The target is a putative pre-16S rRNA nuclease from Planctomycetota.

Target sequence: MRFLAVDFGEKRTGLAVCDEKETMAFPLTVLEGQGGLANRIAKIAKEEQAQGFVMGLPLNMDGTEGDRAARVRHFTEKLSQVTDLPVFFHDERLSSFEAENKLAGHLTRKKKKKHLDAVAAAGILESFLQKRREMPED

Starting antibody Fv, numbered sequentially along each chain: VH: QITLKESGPTLVKPTQTLTLTCTVSGFSLKYHSINWIRQPPGKALEWLGVIKLKGKKRYNAAFMSRLTITKDNSKNQVVLTMNNMDPVDTATYYCARQFSLSTSRSFDYWGQGTLVTVSS VL: DIQMTQSPSSLSASVGDRVTITCKASQDIRKYLAWYQQKPGKAPKLLIYDASWRKTGVPDRFSGSGYGTDFTFTISSLQPEDIATYFCQQGSRLPLTFGQGTKLEIK

Backbone model:
């Protein structure tokens, strides 16, 4: 299944995709602002032939949901109104560290800041794919 | 508009096989899991099983030996087959869509239900 | 299997009253609890998911809370159209299990 991962943010939203065989996640793009964001993401999902969304759900360190998680859930409701693709929430507490390290090794300092949100989305997606391989479900 | 509708016989004799069809509209079975749930008269709902979006199935162990769930994405149909029916299996049978925005397994759309009576 | 125990089994209240229904799980289910409304002869309707999140289109008077084993469903100001049976459902572990329901009537 080809997923489009979404790292939702108030100012910037990072996107990543995987291959249909679920072997690797790739940073895709960063969307600025919230104007028409659900429609823009749905359009990208269609263009990328995505079959589902992975939404990063930012939990508190104790596993509870705070204001950031609430904003993600509210946004995801808007997204679900413009697309029928399935949505999978994924805990993003620890997923971005490894993806950032991989990208940091390949980017100049100048480009690093520009791509961080897409790399964070790829980190969320890689973590999600690893969990699916260890506990195979549909 | 999202809808699910159960169809099949309303009266079944003991030992016979029940076959119910859930026909869906307004969404794709390619992207959504469908669950079967029943409610015996005056009793709590009982989860029977699920067919997931890629076709994997999970059954309640209490019914596993006599329960089969299949689907045909192109026909928008999910089929429940339950062998060796007994009068205790008299219930209203529902199909329900698994809610994708929940982090757990909950059901956002249900069919109207069909009452199946098992009697000689 | 995880048993879901609701209290009370039936309840009679006046329009405008605050109504509270509780649900207890026999094992820790974290936040994986849903609340449904079922009117006579109708399909269940999802009101609350993940313990406290209202489904889109559900009125603000409906709310849920809890974590772990003890959960609460509240109607802040009962309306005539709220006559129904309400039940909880755990989504944590298979088999998925339901509370026996609480029948709510208007005085």
């Amino acid at each position: 299944m080809r997923f489009l991962a979404v790292d939702f943010g108030e100012k910037r939203t990072g996107l990543a995709v995987c291959d249909e065989k679920e072997t690797m996640a790739f940073p895709l793009t960063v969307l600025e602002g919230q104007g028409g964001l659900a429609n823009r993401i749905a359009k990208i999902a269609k263009e990328e032939q995505a079959q589902g969304f992975v939404m990063g759900l930012p939990l508190n360190m104790d596993g509870t949901e705070g204001d950031r998680a609430a904003r993600v859930r509210h946004f995801t409701e808007k997204l679900s109104q413009v697309t029928d693709l399935p949505v999978f929430f994924h805990d993003e507490r620890l997923s971005s560290f490894e993806a950032e390290n991989k990208l940091a090794g390949h980017l100049t300092r100048k480009k690093k800041k520009k791509h961080l949100d897409a790399v964070a989305a790829a980190g969320i997606l890689e973590s999600f794919l690893q969990k699916r391989r260890e506990m195979p479900e549909d | 508009q999202i809808t699910l509708k159960e169809s099949g016989p309303t009266l079944v004799k003991p030992t016979q096989t029940l076959t119910l069809t859930c026909t869906v509209s307004g969404f794709s079975l390619k992207y959504h899991s469908i669950n079967w749930i029943r409610q015996p008269p005056g009793k709590a709902l009982e989860w029977l099983g699920v067919i997931k979006l890629k076709g994997k199935k999970r059954y309640n162990a209490a019914f596993m030996s006599r329960l089969t769930i299949t689907k045909d994405n192109s026909k928008n149909q999910v089929v429940l087959t339950m062998n060796n029916m007994d009068p205790v299996d008299t219930a209203t049978y529902y199909c329900a869509r698994q809610f994708s925005l929940s982090t757990s397994r909950s059901f956002d759309y249900w069919g109207q239900g069909t009452l199946v009576t098992v009697s000689s | 299997d995880i048993q879901m125990t609701q209290s009370p089994s039936s309840l009679s209240a006046s329009v405008g009253d605050r109504v509270t229904i509780t649900c207890k799980a026999s094992q820790d289910i974290r936040k994986y609890l849903a609340w449904y409304q079922q009117k006579p002869g109708k399909a269940p309707k999802l009101l609350i998911y993940d313990a406290s999140w209202r489904k889109t289109g559900v009125p603000d008077r409906f709310s849920g809370s809890g974590y772990g084993t003890d959960f609460t469903f509240t109607i802040s100001s009962l309306q005539p159209e709220d006559i129904a049976t309400y039940f909880c459902q755990q989504g944590s572990r298979l088999p998925l299990t339901f509370g026996q329901g609480t029948k709510l009537e208007i005085k």

All structures here are computed rather than measured, and every effect on binding is a prediction drawn from them.

In the light-chain W53→Y variant, predicted recognition of the target is far poorer than in the starting design, which serves as the baseline. The tryptophan, in CDR-L2, rests against target A70 and R73, both in a helix. With tyrosine, no reliable bound arrangement emerges. Both residues are aromatic, so the loss suggests that this surface needs the breadth of the fused indole rings. Tryptophan is retained.

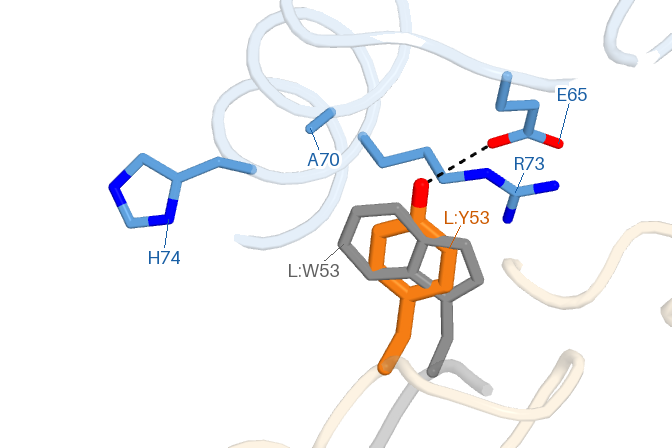
Light-chain W53→Y, with the old side chain in gray, the new one in orange, and target E65, A70, R73 and H74 in blue. Each close-up shows one of several predicted models, with close polar atoms joined by dashes; only those that persist from model to model count as bonds in the text.

Judged against the baseline, light-chain K31→N confers greatly improved predicted binding. The CDR-L1 lysine forms a salt bridge with target E65, but also brings a positive charge close to target R73. Asparagine engages E65 through a hydrogen bond instead, and light-chain W53 gains contact with target H74. A neutral amide plausibly suits this patch of mixed charge because it satisfies the acid without repelling the arginine. The swap enters the baseline.

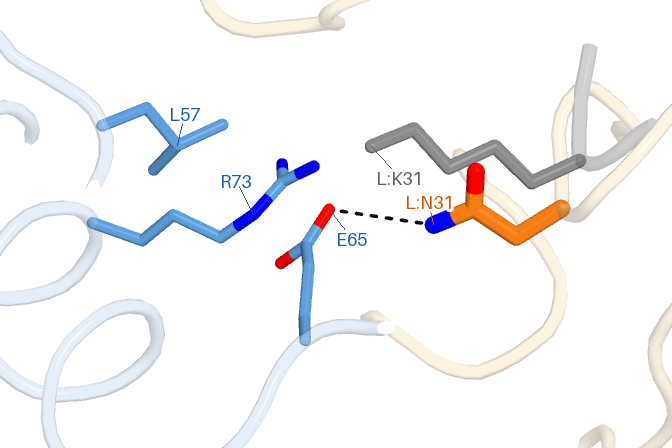
Light-chain K31→N beside target L57, E65 and R73.

Heavy-chain L53→H is expected to impair binding severely. This CDR-H2 leucine only grazes target M1 and F88, yet the histidine variant cannot be placed on the target with confidence. Such light contacts do not account for the size of the loss, although a polar imidazole may be a poor match for these nonpolar neighbors. Leucine stays.

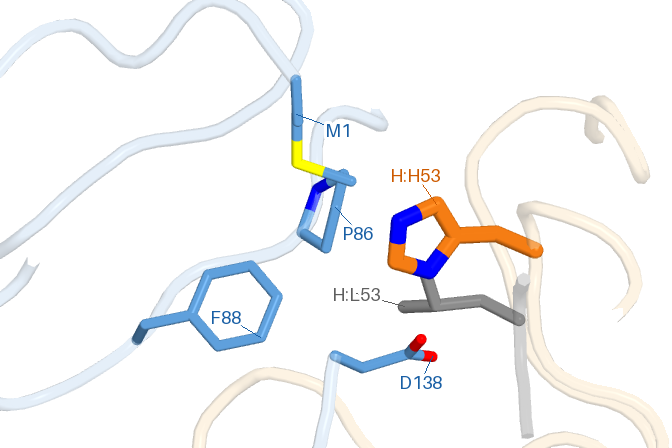
Heavy-chain L53→H with target M1, P86, F88 and D138.

Once heavy-chain L101→V is introduced, the antibody is predicted to become a much weaker binder. This CDR-H3 leucine sits against target S80, a helical residue, whereas valine yields no dependable model of the complex. Valine is also hydrophobic, but it is shorter and branches nearer the backbone, so it may fail to reach the surface that leucine covers. The swap is dropped.

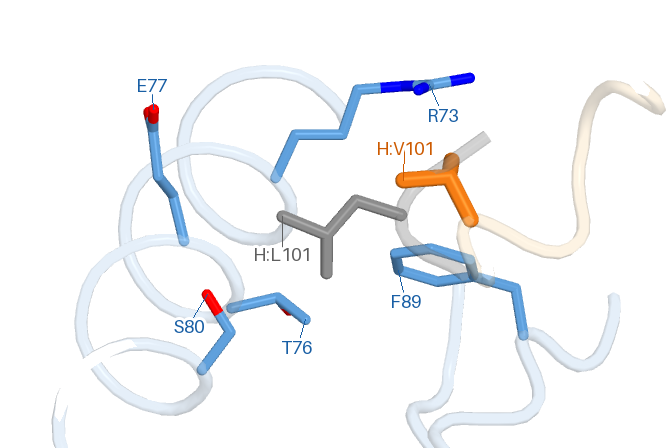
Heavy-chain L101→V, laid onto the earlier design's pose, with target R73, T76, E77, S80 and F89.

For heavy-chain L101→G, the model gives sharply impaired binding. Glycine removes the side chain that meets target S80, and the antibody's position again becomes uncertain. The simplest reading of valine and glycine together is that this position needs a side chain of sufficient length. The baseline keeps leucine.

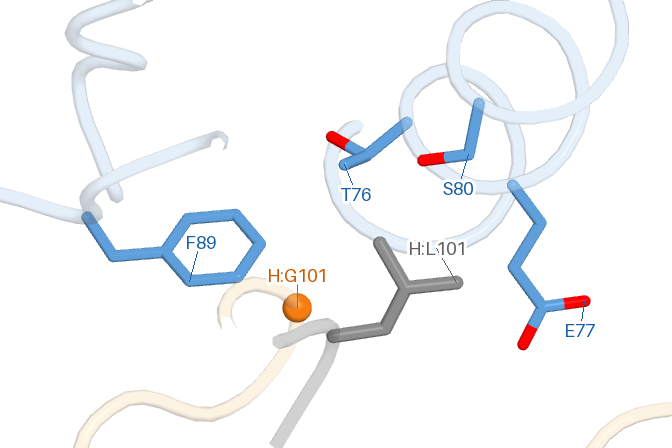
Heavy-chain L101→G near target T76, E77, S80 and F89.

In this antibody, heavy-chain T103→I boosts predicted binding. At this CDR-H3 position, both residues lie against target F89, in a strand. Isoleucine preserves the branched shape while exchanging the hydroxyl for more hydrocarbon, which probably makes a better partner for the phenyl ring. Contacts also appear between heavy-chain Y31 and target D84, heavy-chain K52 and target D138, and heavy-chain K54 and target M1, so part of the gain may come from how the whole chain settles. This variant becomes the baseline.

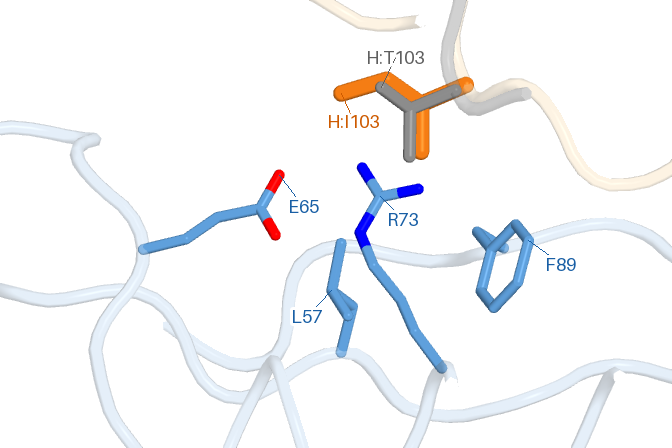
Heavy-chain T103→I among target L57, E65, R73 and F89.

In the heavy-chain S100→N variant, modelled recognition of the target is essentially unchanged. The CDR-H3 serine makes only glancing contact with target V87 and F89, while asparagine leans on target P86. Either small polar residue appears to fit. Serine is kept.

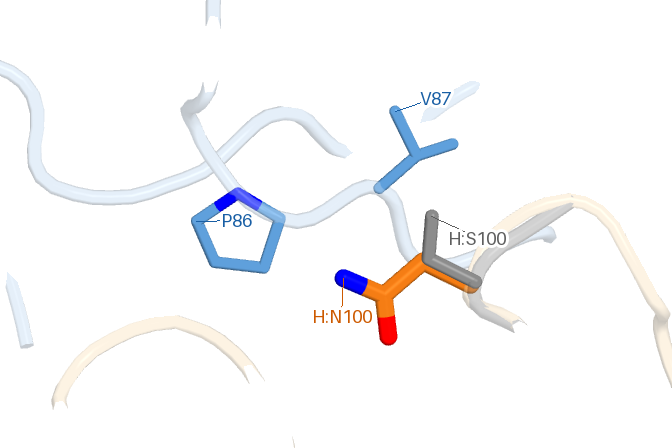
Heavy-chain S100→N next to target P86 and V87.

Relative to the baseline, heavy-chain Y31→F confers little change in computed binding. In CDR-H1, both rings lie along target loop residues D84, L85 and P86, which suggests that the hydroxyl is not needed for this contact. Heavy-chain K52 loses its contact with target D138 at no apparent cost. The swap is not carried forward.

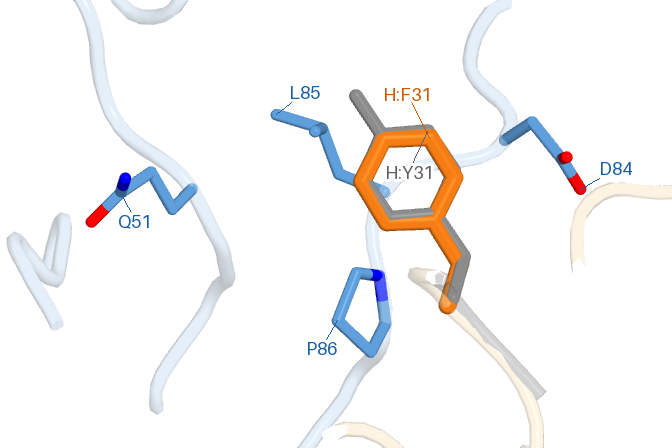
Heavy-chain Y31→F with target Q51, D84, L85 and P86.

Heavy-chain I103→Y is expected to impair binding greatly. Isoleucine fits against target F89, but tyrosine leaves the complex without a trustworthy geometry. Since both threonine and isoleucine are accommodated, the space probably suits a compact, branched side chain and is too tight for a long, rigid ring. Isoleucine stays.

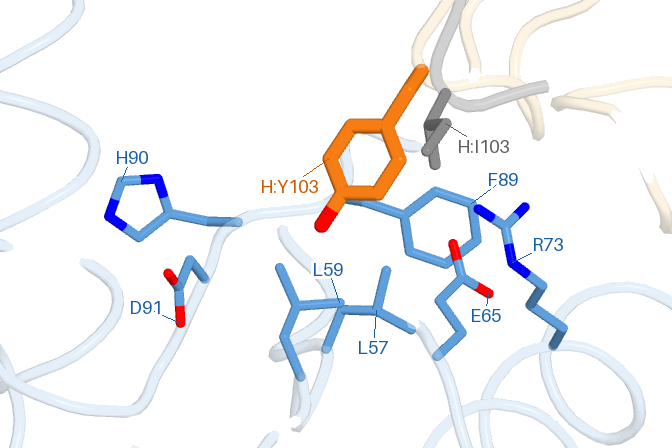
Heavy-chain I103→Y amid target L57, L59, E65, R73, F89, H90 and D91.

With heavy-chain K54→H in place, the antibody is predicted to bind about as tightly as before. The CDR-H2 lysine contacts target M1 and D138, and its backbone forms a hydrogen bond with D138. Histidine keeps only a faint contact with D138, while heavy-chain L53 comes to rest against target F88. That gain may offset the losses, or contacts with the target's chain ends may be worth little. Lysine remains.

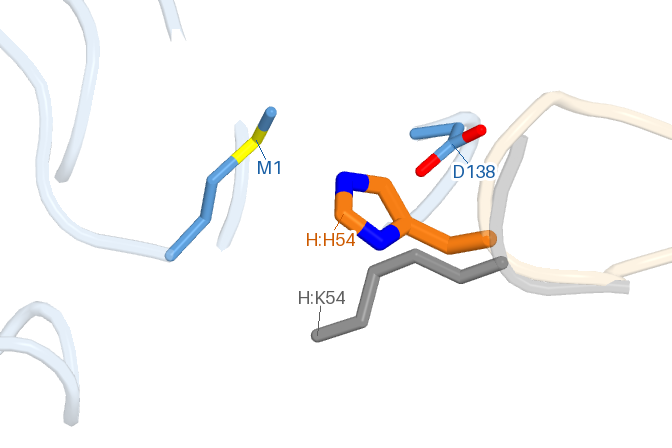
Heavy-chain K54→H alongside target M1 and D138.

Modelling of heavy-chain R58→K indicates largely unaltered binding. The CDR-H2 arginine only brushes target E137, and lysine has no persistent target contact. The swap preserves the charge and appears to give up very little. The baseline is unchanged.

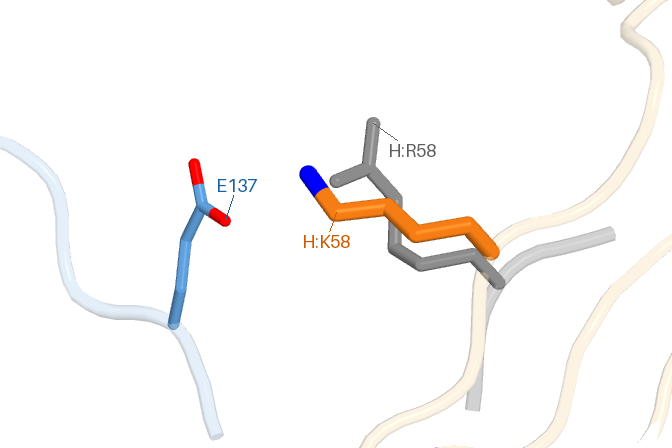
Heavy-chain R58→K near target E137.

In this antibody, heavy-chain H32→R strengthens predicted binding. In the current baseline, the CDR-H1 histidine scarcely reaches target D84, whereas arginine forms a salt bridge with it and a hydrogen bond to its backbone. The longer, positively charged side chain seems well matched to this acidic loop residue. Heavy-chain S100 also gains a hydrogen bond to the backbone of target V87, and heavy-chain L101 trades contact with target T76 for V87. The swap joins the baseline.

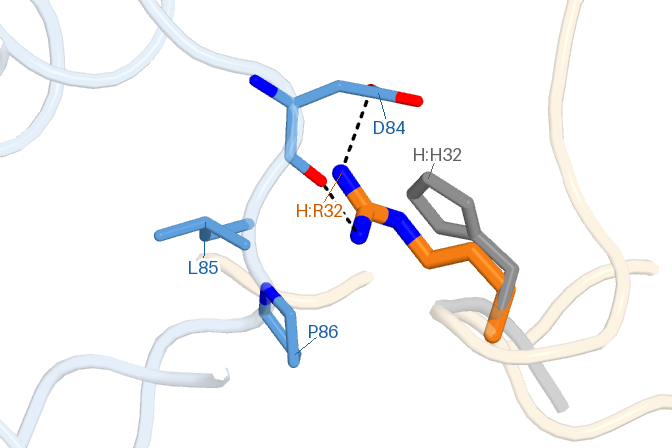
Heavy-chain H32→R with target D84, L85 and P86.

In the light-chain L94→Y variant, computed recognition stays about the same. The CDR-L3 leucine merely skims target D138, and tyrosine finds no lasting partner on the target, so the position seems peripheral. Leucine is retained.

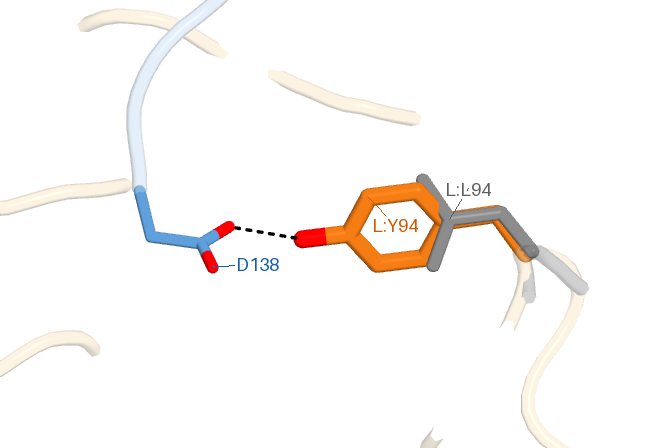
Light-chain L94→Y beside target D138.

Judged against the baseline, heavy-chain R58→N confers no clear change in predicted binding. The arginine now lies against target E137 and forms a hydrogen bond to its backbone. Asparagine loses both interactions, and light-chain Y67 no longer rests on target G63, but the backbone of heavy-chain G55 gains a hydrogen bond to target D138. As with lysine, the result suggests that this arginine is dispensable. The swap is not adopted.

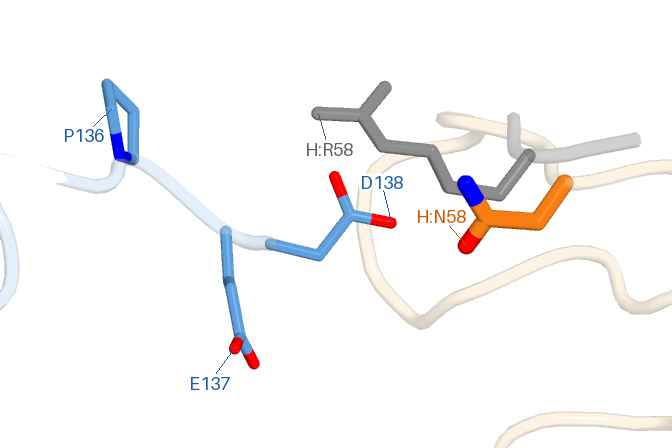
Heavy-chain R58→N with target P136, E137 and D138.

Heavy-chain Y31→F, now beside heavy-chain R32, is expected to make little difference to binding. Either ring again covers target D84, L85 and P86, reinforcing the inference that the hydroxyl adds little. Tyrosine stays.

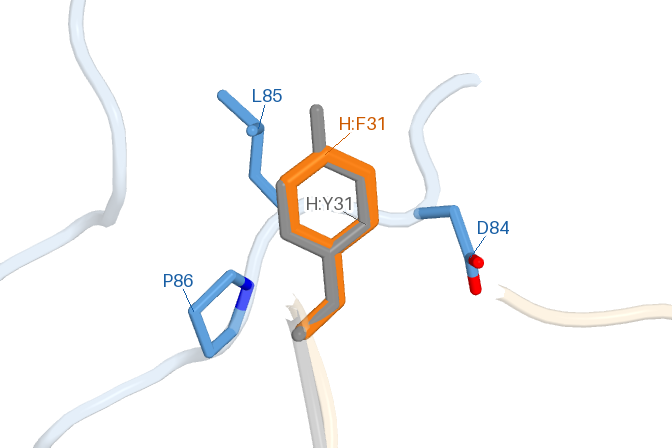
Heavy-chain Y31→F against target D84, L85 and P86.

Once light-chain D50→W is introduced, the antibody becomes a far weaker binder in the model. The CDR-L2 aspartate sits against target R73 and forms a salt bridge with it, while tryptophan gives no convincing complex. Lost charge pairing, added bulk or both may be responsible. Aspartate is kept.

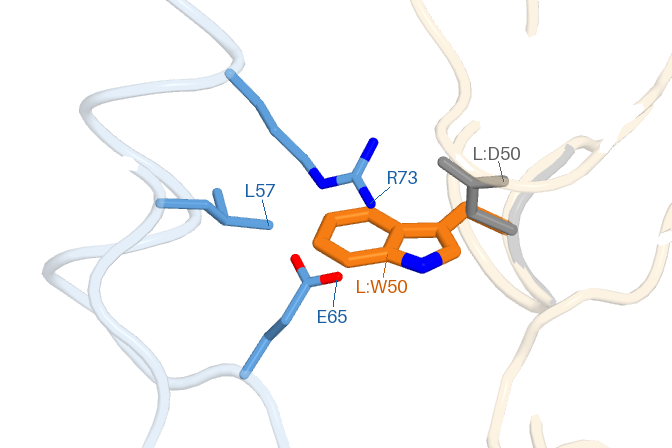
Light-chain D50→W, laid onto the earlier design's pose, with target L57, E65 and R73.

The best design overall carries light-chain K31→N + heavy-chain T103→I + heavy-chain H32→R. Its interface is modelled with confidence, and its predicted binding is far better than that of the start.

Final sequence: VH: QITLKESGPTLVKPTQTLTLTCTVSGFSLKYRSINWIRQPPGKALEWLGVIKLKGKKRYNAAFMSRLTITKDNSKNQVVLTMNNMDPVDTATYYCARQFSLSISRSFDYWGQGTLVTVSS VL: DIQMTQSPSSLSASVGDRVTITCKASQDIRNYLAWYQQKPGKAPKLLIYDASWRKTGVPDRFSGSGYGTDFTFTISSLQPEDIATYFCQQGSRLPLTFGQGTKLEIK

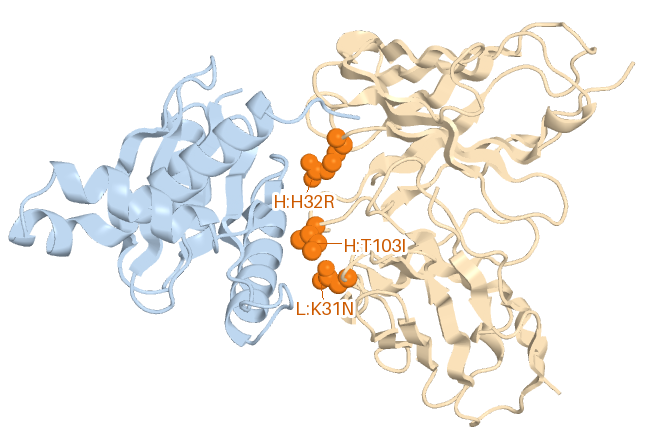
The whole final complex, with the target pale blue, the antibody pale orange, and side chains that differ from the start as orange spheres.

Around target R73, the predictions favor a small acid at light-chain 50, a broad indole at light-chain 53, and a neutral hydrogen-bonding partner for target E65 at light-chain 31. In the heavy chain, they favor leucines at 53 and 101 and a compact hydrophobic residue at 103 against target F89. In the models, the target loop from D84 to P86 is well served by an aromatic ring at heavy-chain 31 and arginine at heavy-chain 32. Heavy-chain 54 and 58 and light-chain 94, near the target's acidic tail, tolerate the swaps tried. The predictions argue against lysine at light-chain 31 near target R73, a smaller ring at light-chain 53, a shorter side chain at heavy-chain 101, histidine at heavy-chain 53, and bulky aromatics at heavy-chain 103 or light-chain 50.